Fitting a nanobody to NrdH-redoxin

The nanobody covers a surface of Methanospirillum NrdH-redoxin built mostly from loops and helices, mixing nonpolar and charged side chains. All structures and binding outcomes here are computed, not measured.

Target: MKDGAGFIVYTLEFCPRCEILKEYLESQGIRFSIADMSSAASLTELRVNGVFVQEAPVLQMGKKFLTSKELFGGSDTVNESAIAALQ

Starting nanobody: EVQLVESGGGLVQAGGSLRLFCAASGFISIFNTDAWLRQAPGKRREWVADINYRGRLIYADSVKDRFTISRDNAKNTVSLQMNSLKPEDTAIYFCARIDINPRRGKSDAGVLDDYWGQGTQVTVSS

The two are predicted to dock like this:
Amino acid sequence: MKDGAGFIVYTLEFCPRCEILKEYLESQGIRFSIADMSSAASLTELRVNGVFVQEAPVLQMGKKFLTSKELFGGSDTVNESAIAALQ
Amino acid sequence: EVQLVESGGGLVQAGGSLRLFCAASGFISIFNTDAWLRQAPGKRREWVADINYRGRLIYADSVKDRFTISRDNAKNTVSLQMNSLKPEDTAIYFCARIDINPRRGKSDAGVLDDYWGQGTQVTVSS
């Protein structure tokens, strides 16, 4: 399988969970690109795909999205099984 | 409450120009991106241009060199100058404001507020 598309991490300034997610993905050797969630292009992409949350990060793989609540729940610990399910 | 109202739409011949305006009322944030988007019949909404809180301008490739976004903070307005219009520019045009605030409480870090206008029709005849 071609791995050029990879994950996209939608981030905001002053976002500790964004840093935690990026560090987790790096620790797992997972390729990802970063999109600024406050840019209109990125936010429009989220909104047209039915992602209406206002909280970063959002993780995308293909047409699948995980919100910050799905990625972390009520903690700052990454939900590893949720991310594994995207792969 | 922030409200965005677009104006300046209408019918124009191909090759012509229009200037759209977006009047914002309510709180003026120094941490906002202002943007224009459009939705053509039968197509998904697409981003056109934005200007972020630091003044960086970014355009979609399809409108680059023909459209210019600008902001007037004193009047709390954003405009889109559209030159060399083509029939494929026909769409409902929307303005949006995306506000981030780095001084929100730590439990709310990594959050934005987004506001969207109702749209103004632009029709470019061939």

Numbering runs sequentially along each chain, and residues belong to the binder unless marked as the target's. Each design is compared with the parent sequence, the best one so far.

Q: What does Ala109Thr do in CDR3?

A: It ranks lower. Alanine grazes target Phe14 and Pro16, and threonine adds little. Nearby hydrogen bonds shift, and Gly110 loses its backbone bond to target Ala56, a possible cause.

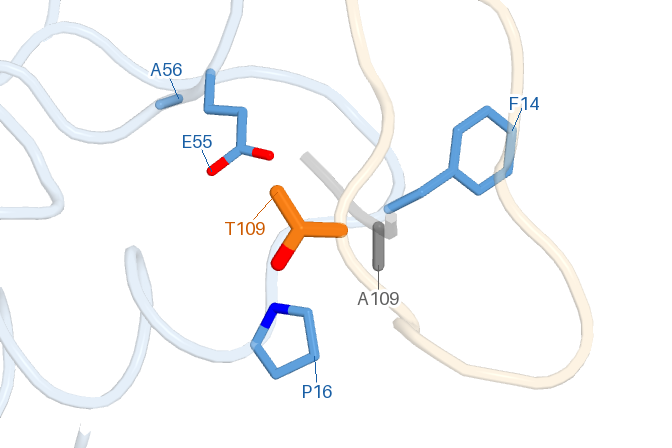
Ala109Thr, with the old side chain gray, the new one orange, and target Phe14, Pro16, Glu55 and Ala56 blue. Dashes in these pictures mark polar contacts in a single prediction; the text goes by what most predictions agree on, which may be fewer bonds.

Q: How does Asp50Ile fare in CDR2?

A: Predicted affinity decreases sharply. Aspartate hydrogen-bonds to the backbone of target Ala40, which an isoleucine side chain cannot do, and no reliable binding pose emerges.

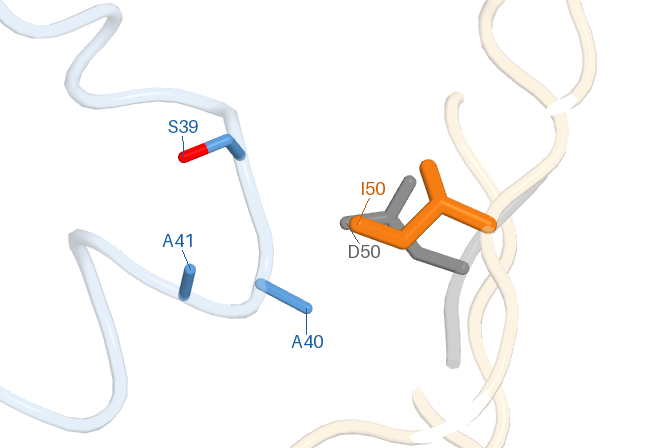
Asp50Ile beside target Ser39, Ala40 and Ala41.

Q: What about Asp50Leu + Ile98Asn + Val111Ile + Asp114Ser?

A: The design ranks far lower, with an uncertain pose. It removes Asp50's hydrogen bond, Ile98's nonpolar bulk against target Leu43, and Asp114's salt bridge to target Arg47, so blame cannot be assigned.

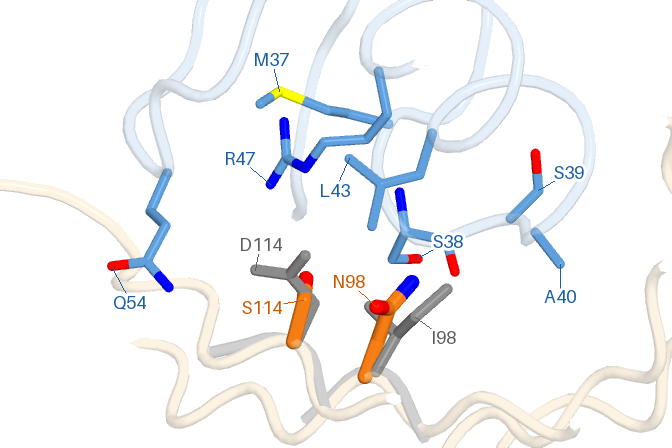
Ile98Asn and Asp114Ser, overlaid on the parent's pose, near target Leu43 and Arg47.

Q: What follows from Asp113Tyr in CDR3?

A: A large decrease in predicted affinity. Aspartate only brushes target Gln54, and the variant cannot be placed reliably, so the contacts leave this unexplained.

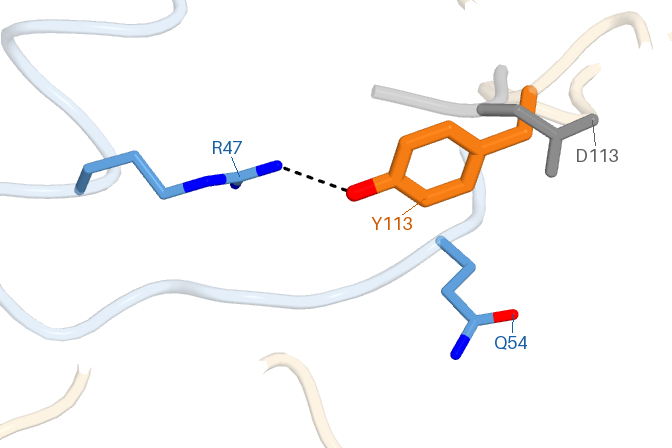
Asp113Tyr near target Arg47 and Gln54.

Q: Where does Thr33Leu + Asp50Val + Ile100Lys + Gly110Phe rank?

A: Far lower, without a dependable pose. Losing Asp50's hydrogen bond may contribute, as may adding a ring at Gly110, whose backbone bonds to target Phe14 and Ala56.

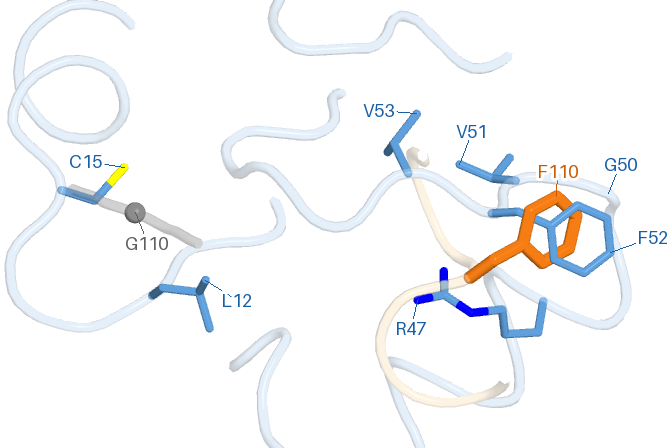
Gly110Phe, overlaid on the parent's pose, near target Leu12, Cys15 and Val53.

Q: How does CDR3 respond to Pro102Lys + Gly110Leu?

A: Predicted affinity decreases. Lysine gives up proline's packing against target Phe14, while leucine trades glycine's backbone bonds for contact with target Glu13. Either loss could matter.

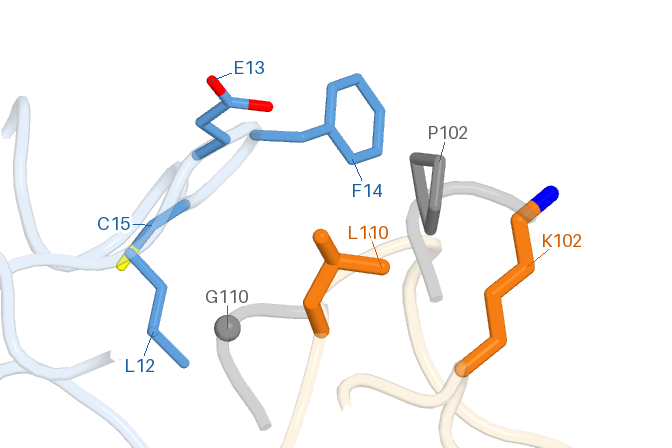
Gly110Leu and Pro102Lys around target Glu13 and Phe14.

Q: What does Asp108Leu + Val111Arg do in the same loop?

A: It ranks higher and becomes the parent sequence. Aspartate had no lasting contact, whereas Leu108 rests against target Pro16 and Asp76 and forms a backbone hydrogen bond with target Arg17. Arg111 replaces valine's packing with a hydrogen bond to target Gln54. The new foothold at 108 plausibly helps, though neither mutation is tested alone.

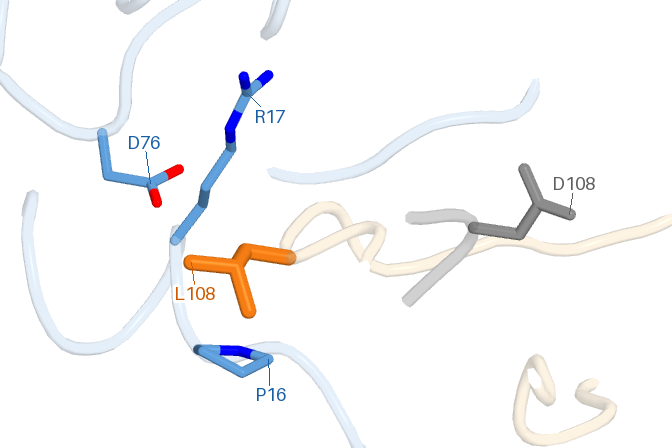
Asp108Leu by target Pro16, Arg17 and Asp76, with the old binder overlaid on the new pose.

Q: How does Arg54Tyr + Gly110Thr + Asp113Gly + Asp114Arg compare?

A: It ranks much lower. Salt bridges from Arg54 to target Glu13 and from Asp114 to target Arg47 disappear, and Arg114 puts a positive charge beside that arginine. These costs probably outweigh Thr110's added contacts.

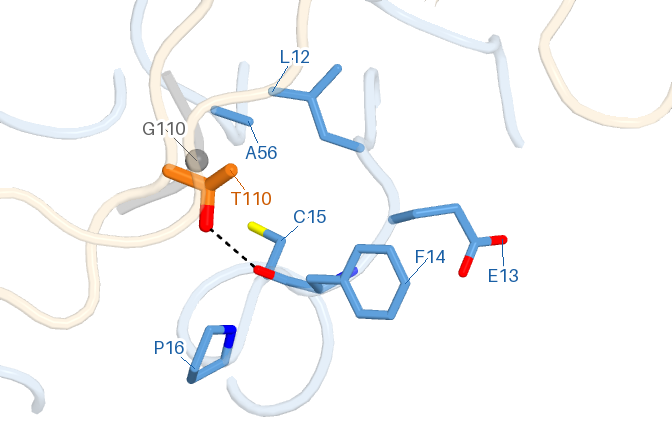
Gly110Thr among target Leu12, Phe14, Cys15 and Ala56.

Q: What comes of Thr33Ser + Asp50Leu?

A: Predicted affinity decreases greatly. Leucine lies against target Ser39 and Ala40 but cannot supply aspartate's hydrogen bond. Position 33, in CDR1, loses only a faint contact, making Asp50Leu the likelier cause.

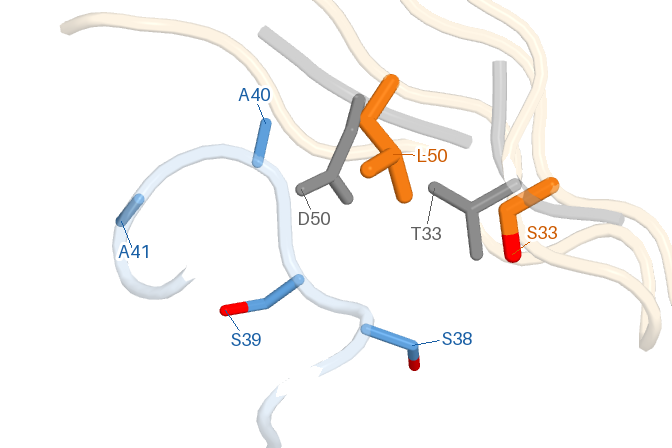
Asp50Leu and Thr33Ser near target Ser38, Ser39 and Ala40.

Q: What is the effect of Asp114Glu in CDR3?

A: Predicted affinity increases, and the mutation is carried forward. The longer acid keeps the salt bridge to target Arg47 and the contact with target Leu43, but drops a hydrogen bond to target Gln54. Asp50 gains one to target Ser39 while Leu37 leaves target Thr44, suggesting that the binder settles a little differently.

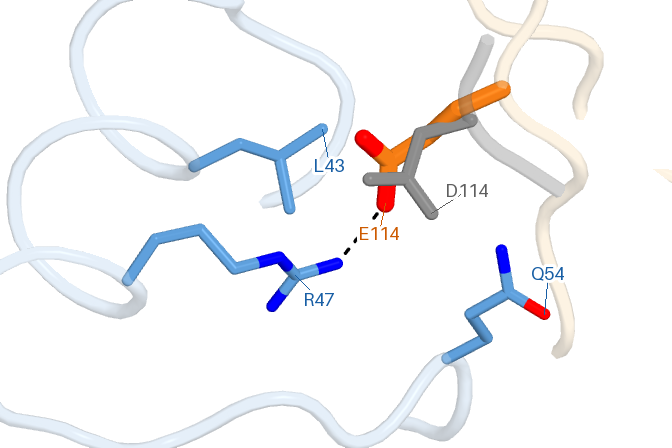
Asp114Glu with target Leu43, Arg47 and Gln54.

Q: Where does Phe31Tyr + Gly110Ile rank?

A: Lower. Either ring at CDR1 position 31 meets target Phe14. Ile110 adds packing against target Leu12, Phe14 and Cys15, but Pro102 comes off that phenylalanine, perhaps displaced by the bulk.

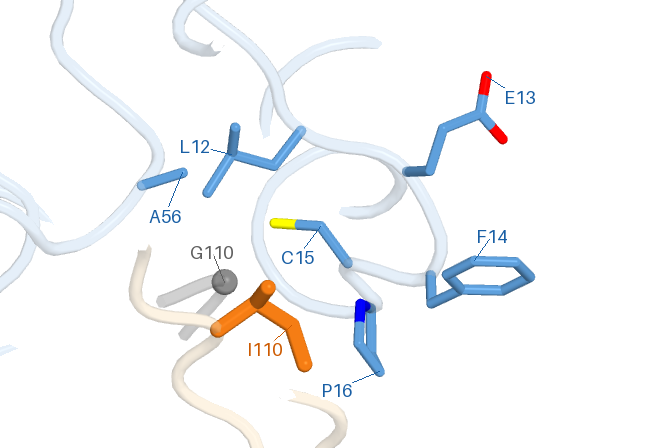
Gly110Ile beside target Leu12, Phe14 and Cys15.

Q: What does Ile58Asn do in CDR2?

A: It ranks lower. Isoleucine only skims target Ser39, yet its replacement costs Asp50 a hydrogen bond to that serine, so Ile58 may support the contacts around it.

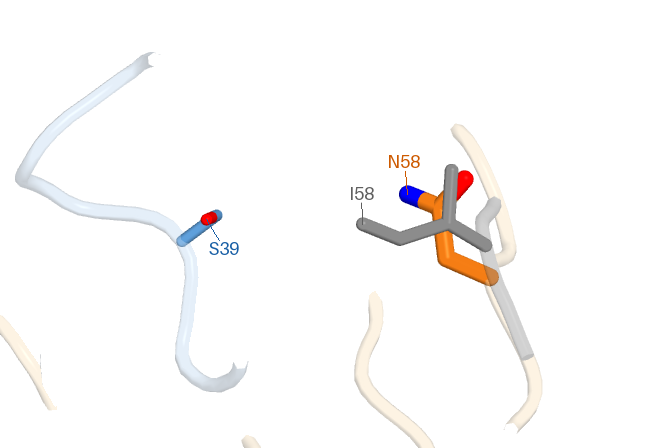
Ile58Asn near target Ser39.

Q: How does Ile100Leu + Leu108Pro fare?

A: Predicted affinity decreases. Leu100 extends its packing to target Leu12 and Glu13. Pro108 keeps the backbone bond to target Arg17 but leaves target Pro16 and Asp76, and Pro102 loses target Phe14. The losses appear to dominate.

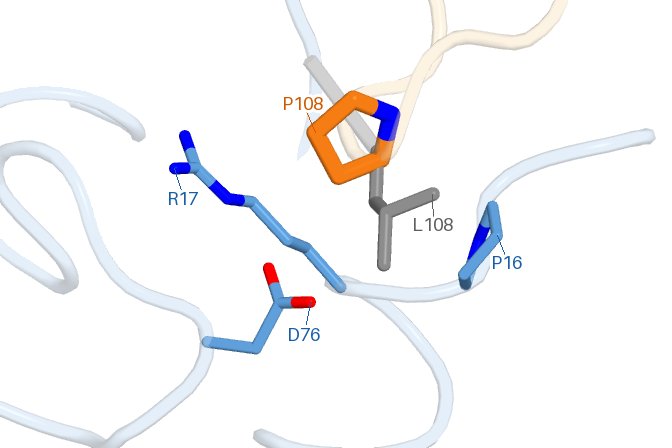
Leu108Pro with target Pro16, Arg17 and Asp76.

Q: What about Leu57Ile in CDR2?

A: The ranking is essentially unchanged, and the parent sequence stays. Neither side chain holds a contact with the target.

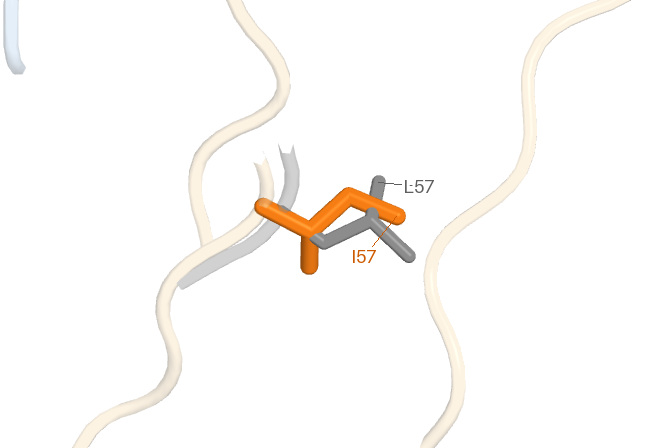
Leu57Ile, with no target residue close enough to draw.

Q: What results from Gly110Leu + Arg111His?

A: The design ranks far lower. Leu110 gains packing but loses the backbone bond to target Ala56, and Leu108 loses its own to target Arg17. Histidine also forfeits the salt bridge that Arg111 makes with target Glu55 in this parent. Extra packing seems a poor substitute for these polar links.

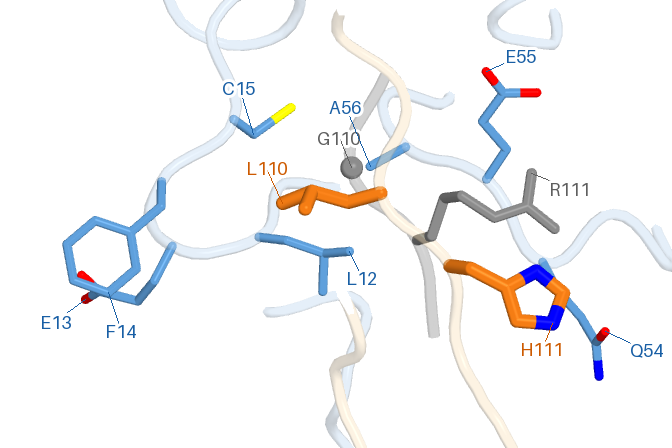
Gly110Leu and Arg111His near target Phe14, Glu55 and Ala56.

Q: How does Ser107Asp in CDR3 compare?

A: It ranks about level and is not kept. A glancing contact with target Arg17 becomes a salt bridge, whose benefit may be offset by the cost of stripping water from the charges.

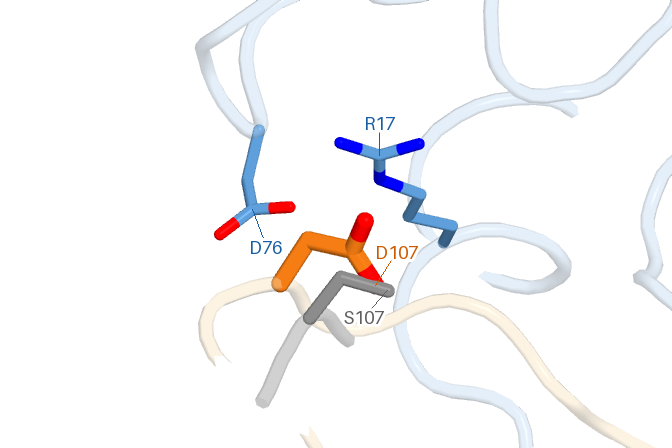
Ser107Asp beside target Arg17 and Asp76.

Q: What does Leu108Val change?

A: Predicted affinity holds about steady, and leucine stays. Valine retains the contact with target Pro16 and the backbone bond to target Arg17. Ser107 takes over contact with target Asp76, possibly compensating for the shorter side chain.

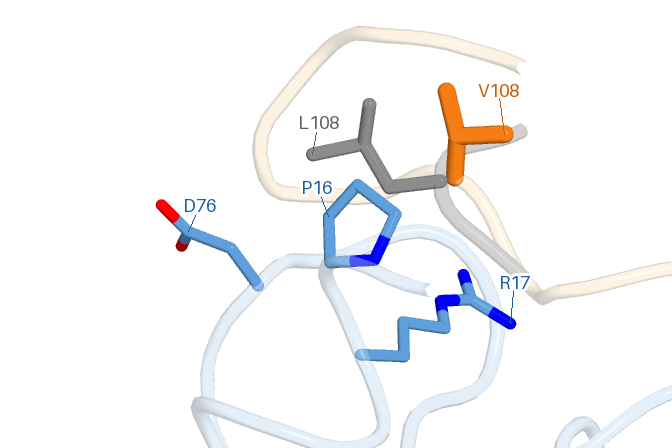
Leu108Val near target Pro16, Arg17 and Asp76.

Q: Where does Thr33Val + Arg111Tyr rank?

A: Lower. In this parent Thr33 hydrogen-bonds to target Ser38, which valine, lacking a hydroxyl, merely touches. Tyrosine meets target Glu55 without a salt bridge, and Asp50 loses target Ser39. Any of these losses could contribute.

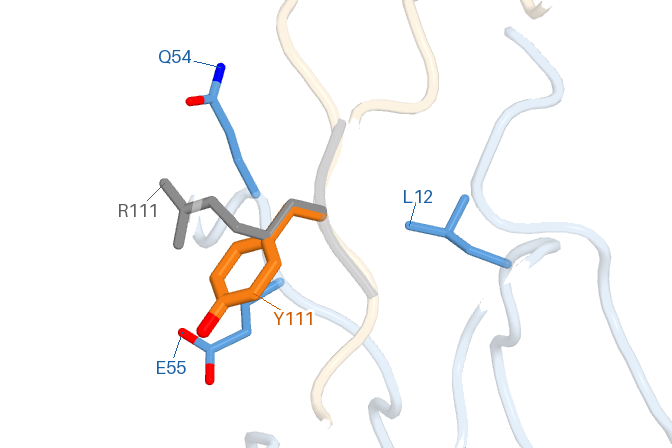
Arg111Tyr by target Leu12, Gln54 and Glu55.

Q: How does CDR3 respond to Asn101Ile + Arg103Pro + Ala109Thr + Asp113Lys?

A: The design ranks higher, and all four mutations are kept. Arg103 had no stable contact, whereas Pro103 sits against target Phe14 and Pro16, a nonpolar patch suited to its ring. Thr109 touches target Glu55 as alanine did, and neither Ile101 nor Lys113 steadily engages the target. Proline is a plausible contributor, but its effect is not isolated.

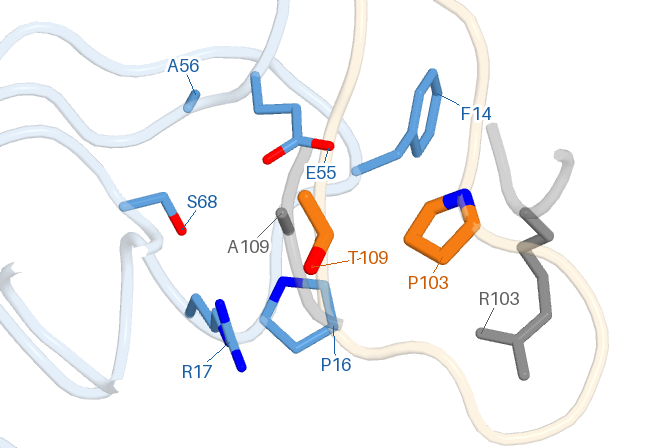
Ala109Thr and Arg103Pro near target Phe14, Pro16 and Glu55.

This design is the best overall, ranking far higher than the start, with a confidently predicted interface. It carries Asn101Ile + Arg103Pro + Asp108Leu + Ala109Thr + Val111Arg + Asp113Lys + Asp114Glu.

Final nanobody: EVQLVESGGGLVQAGGSLRLFCAASGFISIFNTDAWLRQAPGKRREWVADINYRGRLIYADSVKDRFTISRDNAKNTVSLQMNSLKPEDTAIYFCARIDIIPPRGKSLTGRLKEYWGQGTQVTVSS

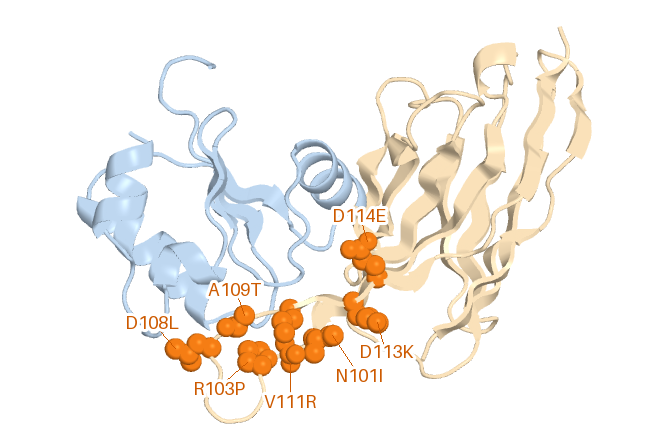
The final complex, with the target pale blue, the binder pale orange, and side chains that differ from the start as orange spheres.

Against this target, the predictions favor polar anchors surrounded by nonpolar packing. The anchors are aspartate at 50 for the backbone of target Ala40, and an acid at 114, preferably glutamate, for target Arg47. With less direct evidence, they include Thr33 for target Ser38, and Arg54 and Arg111 facing target Glu13 and Glu55.

The favored packing puts leucine or valine at 108 against target Pro16, prolines at 102 and 103 against target Phe14, and Ile98 and Leu112 around target Leu43. Glycine appears preferable at 110, bonded to target Ala56: every replacement ranks lower, though always alongside other mutations. The predictions argue against nonpolar residues at 50, asparagine at 58, tyrosine at 113 and, probably, positive charge at 114.